Interviewer: The target is an MmcQ/YjbR family DNA-binding protein from Sutterellaceae.

Target sequence: MIREDFFRMILDRFGIEPDYPFAGDFVTAVFRRKDNLKWFAIVMSVDAKKLKIGEYGELDIVNLKCTDEDREALSQTEVVLPAYHMNKKRWLSVILDEQEDFDEKLSELVQKSFNLTASQKKKSKLKTQSVVR

Starting nanobody: QLQLVETGGGLVKPGGSLRLSCVVSGFLVMFFARAWVRQAPGKELEWVSDISQRFGKIYYADSVKGRFTISTDNAKNTLYLQMSSLKPEDTAVYYCARRRLDEPGDYAYWGQGTQVTVSS

All structures and binding outcomes here are computed, not measured.

What does L28W with F55W do?

Designer: The binder's Leu28, in CDR1, touches target Tyr56, Leu59 and Asp97, while its Phe55, in CDR2, rests on the target loop Gln76 to Glu78. Predicted affinity falls. No reliable pose emerges; tryptophan may be too bulky at either site.

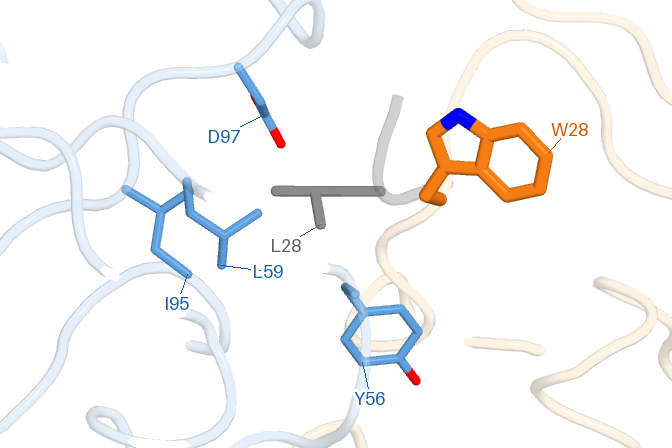
L28W overlaid on the parent pose, with the old side chain gray, the new one orange and target Tyr56, Leu59, Ile95 and Asp97 blue. Throughout, dashed lines are the polar contacts of just the one model drawn; the text counts only contacts that most of the models share.

Interviewer: And F55Q alone?

Designer: This replaces the ring lying against target Gln76, Thr77 and Glu78, and is expected to hurt. The pose is uncertain, but flexible, polar glutamine probably cannot replace a flat packing surface.

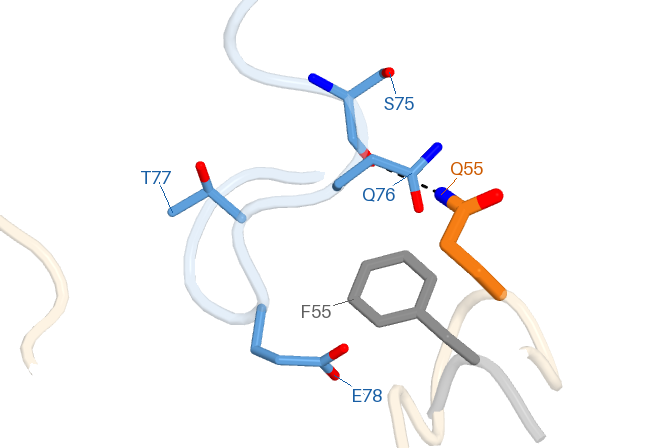
F55Q beside target Ser75 to Glu78.

Interviewer: What about L28Y with F55L?

Designer: The original side chains meet the target's Tyr56 patch and Gln76 loop, respectively. The modelled interaction gets weaker. Both replacements can make hydrophobic contacts, so shape may matter, though no dependable structure shows which is responsible.

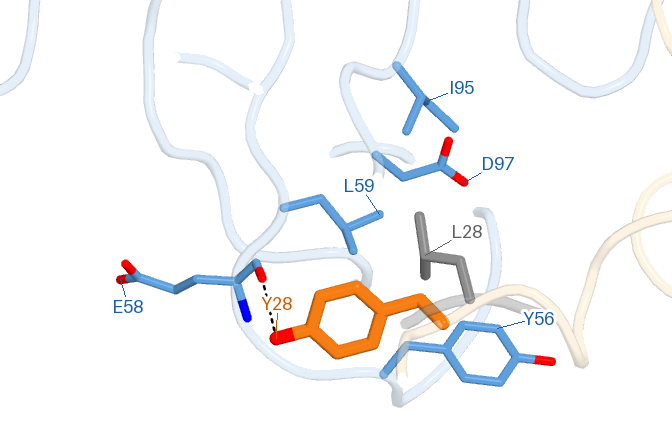
L28Y near target Tyr56, Leu59 and Asp97.

Interviewer: How does F55S fare?

Designer: Serine replaces the ring on the target's Gln76 loop, and the variant is predicted to bind worse. Its contacts are unresolved; serine is probably too small to cover that surface.

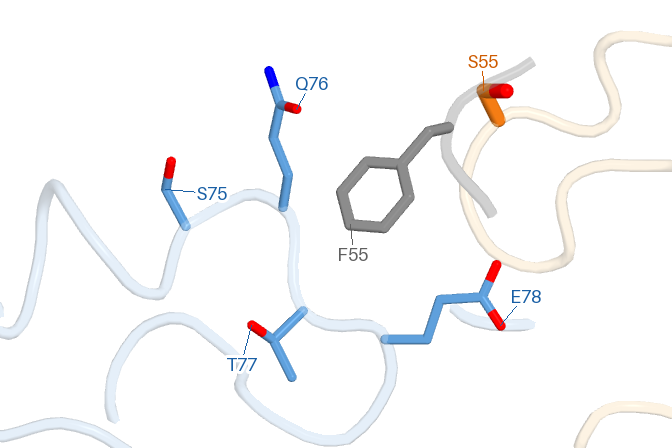
F55S beside target Ser75 to Glu78.

Interviewer: And L28S with E103R?

Designer: Binder Leu28 sits against target Tyr56, Leu59 and Asp97, whereas Glu103 in CDR3 has no steady partner. The pair is predicted to destabilize the complex. Lost leucine packing is plausible, but no trustworthy pose confirms it. The starting design remains the parent sequence.

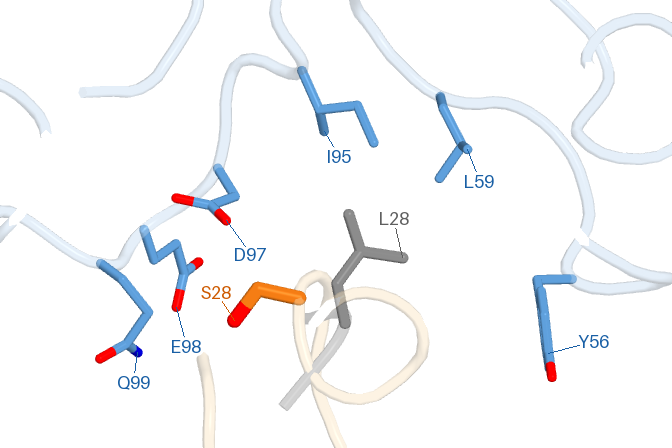
L28S near target Tyr56, Leu59 and Asp97.

Interviewer: What happens with F32Y?

Designer: Phe32 in CDR1 touches target Glu78 and Val79. Predicted affinity rises, and the mutation is carried forward. Tyrosine keeps those contacts, reaches target Asp97 and Gln99, and hydrogen-bonds to Asp97. The likely benefit is a hydroxyl that finds a partner while the ring's packing survives.

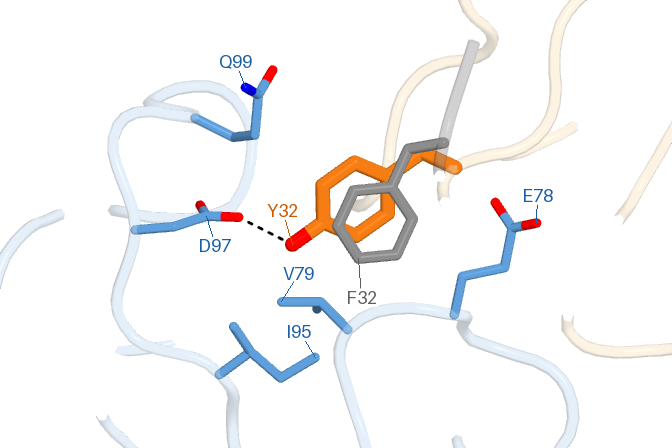
F32Y among target Glu78, Val79, Asp97 and Gln99.

Interviewer: What about adding G26F and S52R?

Designer: Gly26 in CDR1 grazes target Glu98, and Ser52 in CDR2 hydrogen-bonds to target Glu78. The modelled interaction gets much stronger, making this the parent sequence. Arg52 forms a salt bridge with Glu78 and a hydrogen bond to the target's Gln76 backbone, while Phe26 still only skims Glu98. That suggests arginine's reach and charge matter most, although this variant does not separate the mutations.

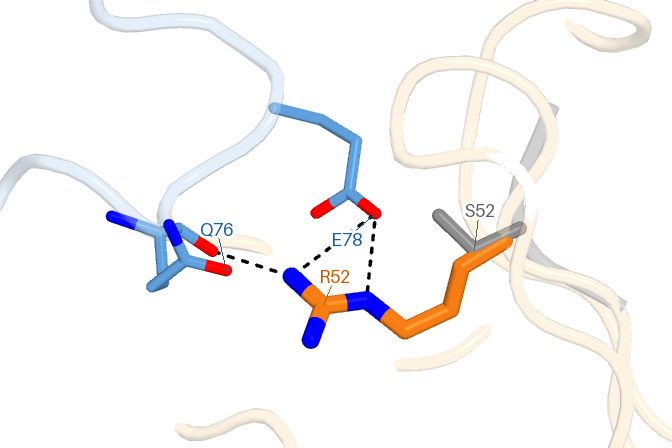
S52R with target Gln76 and Glu78.

Interviewer: And R98Q?

Designer: Arg98 in CDR3 hydrogen-bonds to target Gln99 and forms a salt bridge with target Asp101. Predicted affinity falls sharply. The new pose is unclear, but shorter, neutral glutamine cannot keep that charge pair, which may explain the loss.

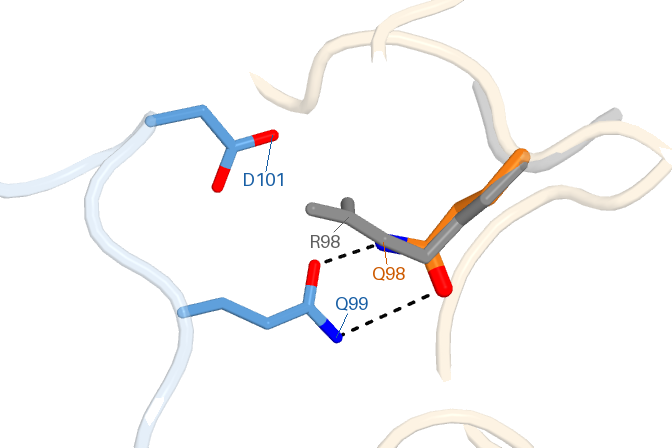
R98Q with target Gln99 and Asp101.

Interviewer: How about R52N with R100Y?

Designer: Binder Arg52 holds target Gln76 and Glu78, while Arg100 in CDR3 just brushes target Asp101. This variant is predicted to bind far worse, and its placement is uncertain. Removing positive charges beside acidic loops is a plausible cause, with neither mutation isolated.

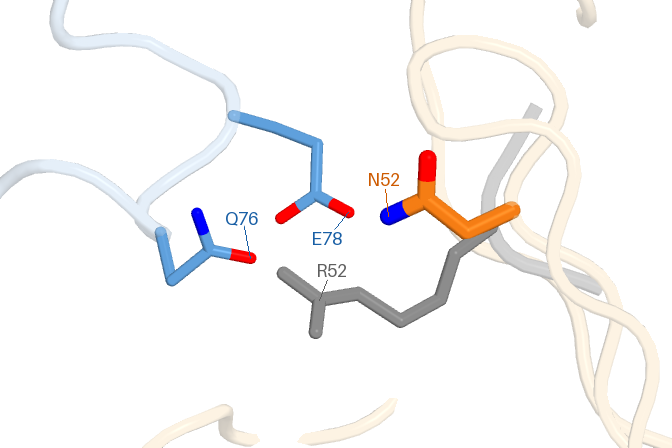
R52N overlaid on the parent pose, beside target Gln76 and Glu78.

Interviewer: What does R54W do?

Designer: Arg54 in CDR2 hydrogen-bonds to the backbone of target Thr77, Glu78 and Val80, and leans on Leu81. The mutation is expected to hurt badly. No convincing pose results; tryptophan presumably cannot reproduce arginine's spread of hydrogen-bond donors.

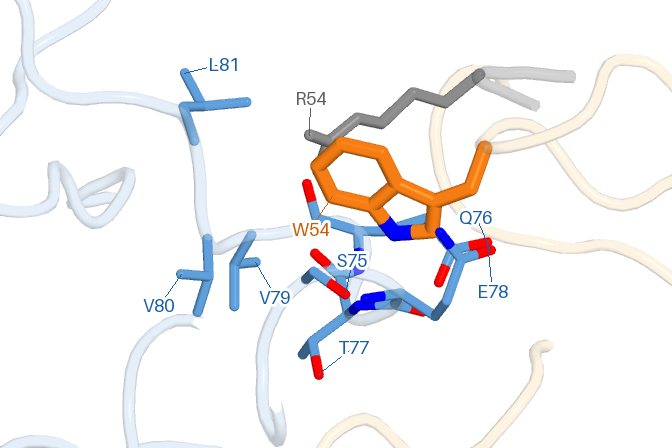
R54W overlaid on the parent pose, along target Ser75 to Leu81.

Interviewer: And R52S with D102G?

Designer: Binder Arg52 pairs with target Glu78. Asp102 in CDR3 touches target Phe102 and Asp101, despite sharing the latter's charge. Together, the mutations are predicted to destabilize the complex greatly. Ser52 hydrogen-bonds to Glu78 without a salt bridge, and Gly102 only grazes target Thr77. Any relief from repulsion seems outweighed by lost contacts.

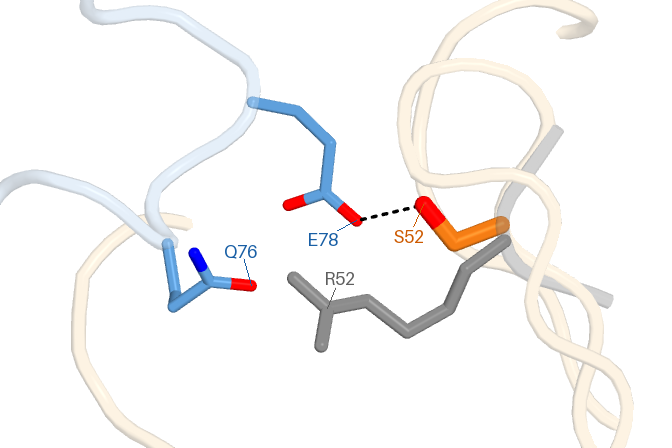
R52S with target Gln76 and Glu78.

Interviewer: What about L28S by itself?

Designer: Binder Leu28 still contacts target Tyr56, Leu59 and Asp97. Predicted affinity falls steeply. Serine keeps touching Tyr56 and hydrogen-bonds to the target's Ile53 backbone, but loses Leu59 and Asp97. The new bond apparently cannot repay the missing hydrophobic packing.

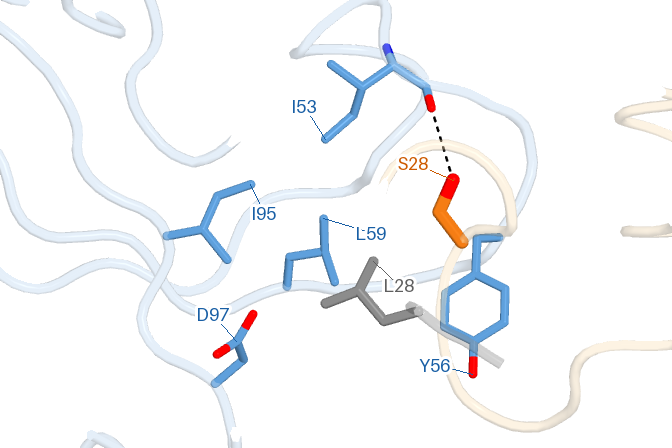
L28S among target Ile53, Tyr56, Leu59 and Asp97.

Interviewer: And F55G with D102L?

Designer: Binder Phe55 covers the target's Gln76 loop, and binder Asp102 meets target Asp101 and Phe102. The modelled interaction gets much weaker, with no settled pose. Losing the ring could suffice, so leucine's own effect remains unknown.

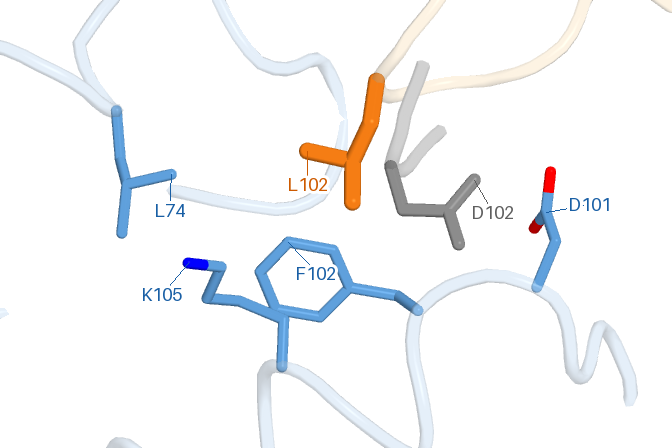
D102L near target Leu74, Asp101, Phe102 and Lys105.

Interviewer: How does F55K do?

Designer: The ring's target neighbors are Gln76, Thr77 and acidic Glu78. With lysine, the nanobody is predicted to bind much worse. Its contacts cannot be assigned, but as with glutamine and serine, this site seems to prefer a broad nonpolar face, even over a complementary charge.

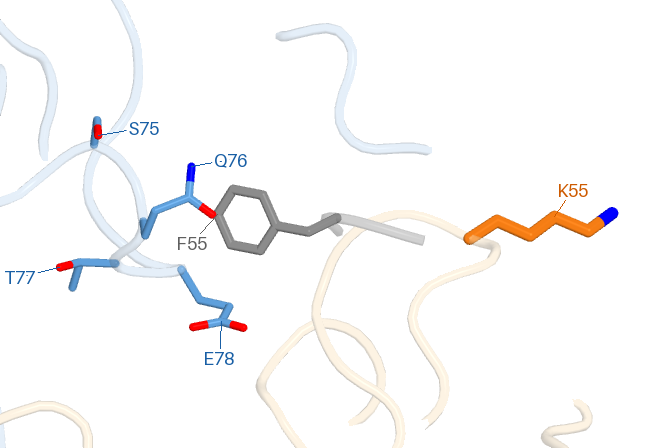
F55K overlaid on the parent pose, beside target Ser75 to Glu78.

Interviewer: What about R52N with F55T?

Designer: Both original residues engage the target's Gln76 to Glu78 stretch. Predicted affinity falls a long way. Binder Asn52 scarcely reaches Glu78, and Thr55 makes no lasting contact. Both side chains are probably too short to hold this loop.

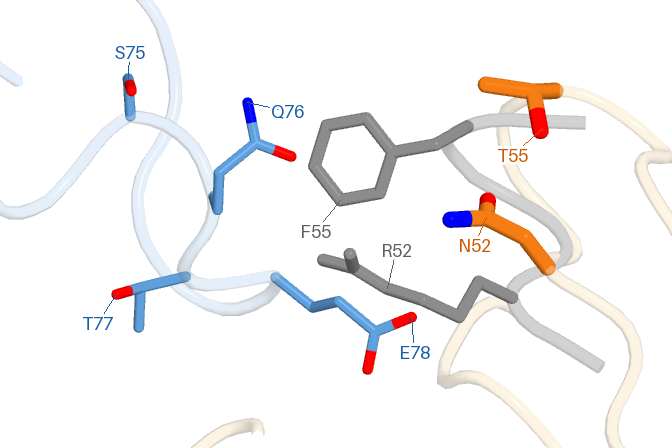
F55T and R52N beside target Ser75 to Glu78.

Interviewer: And F27M with F31L?

Designer: In CDR1, Phe27 touches target Glu55 and Tyr56, and Phe31 touches target Ile53, Tyr56, Glu78 and Ile95. The pair is expected to help greatly and joins the parent sequence. Met27 keeps Tyr56, and Leu31 keeps Ile53 and Tyr56. Elsewhere, binder Leu2 and Val29 now reach target Gln99, and binder Ala33 meets target Glu78, though binder Tyr109 loses its hydrogen bond to Gln99. Smaller side chains may let the loop settle closer, but neither mutation can take sole credit.

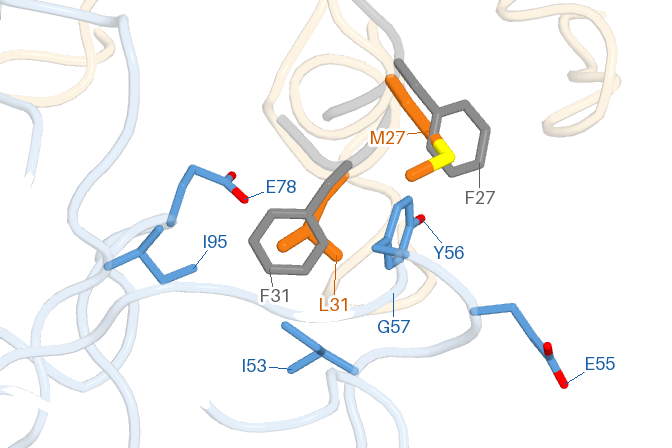
F31L and F27M near target Ile53, Glu55, Tyr56, Glu78 and Ile95.

Interviewer: What happens with L28D?

Designer: Binder Leu28 lies against target Tyr56, Leu59 and Asp97. Aspartate is predicted to destabilize the complex severely. It finds no steady partner, and binder Phe26 and Met27 lose contacts too, despite some gains elsewhere. Lost hydrophobic packing is the likely cause, perhaps worsened by repulsion from target Asp97.

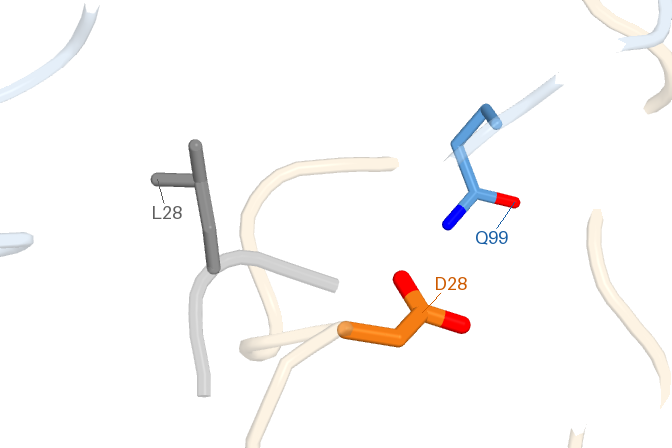
L28D with the parent binder overlaid on the new pose, showing target Gln99.

Interviewer: And R52G?

Designer: This removes the side chain bonded to target Gln76 and Glu78. The modelled interaction gets far weaker. Glycine makes no consistent contact, and binder Leu28 and Val29 lose some packing. As a lone mutation, it supports the inference that arginine anchors CDR2 here.

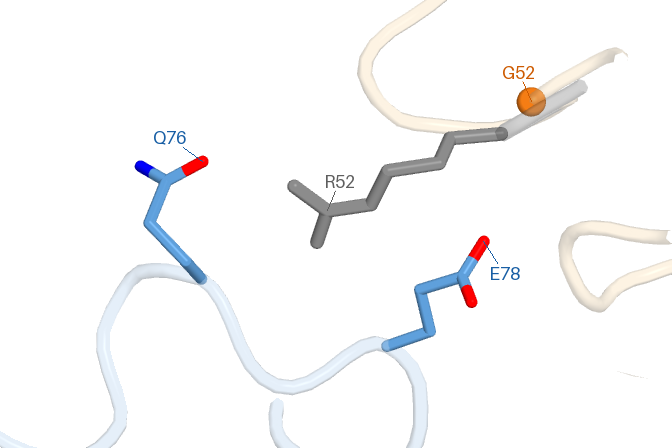
R52G with target Gln76 and Glu78.

Interviewer: Which variant ranks highest overall?

Designer: The one carrying G26F, F27M, F31L, F32Y and S52R. It is predicted to bind far better than the start, with a confidently modelled interface.

Its sequence: QLQLVETGGGLVKPGGSLRLSCVVSFMLVMLYARAWVRQAPGKELEWVSDIRQRFGKIYYADSVKGRFTISTDNAKNTLYLQMSSLKPEDTAVYYCARRRLDEPGDYAYWGQGTQVTVSS

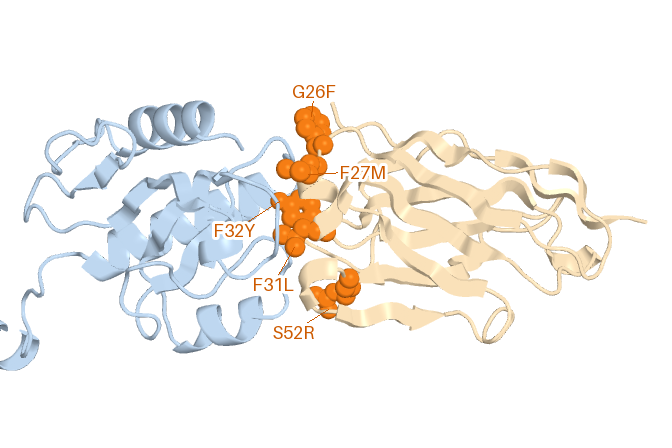
The whole final complex, with the target pale blue, the binder pale orange and side chains that differ from the start as orange spheres.

Interviewer: What does this target want from a binder?

Designer: The predictions favor arginines facing its acidic loops: binder Arg52 for target Glu78, Arg54 for the neighboring backbone, and Arg98 for target Gln99 and Asp101. They also favor fitted packing, with binder Phe55 on the target's Gln76 loop, Leu28 against target Tyr56 and Leu59, and Tyr32 adding a hydrogen bond to target Asp97. As a pair, the binder's smaller Met27 and Leu31 are preferred to phenylalanines.

On the binder, the predictions argue against small polar or acidic residues at 28, polar or charged replacements at 55, and giving up the arginines at 52, 54 or 98.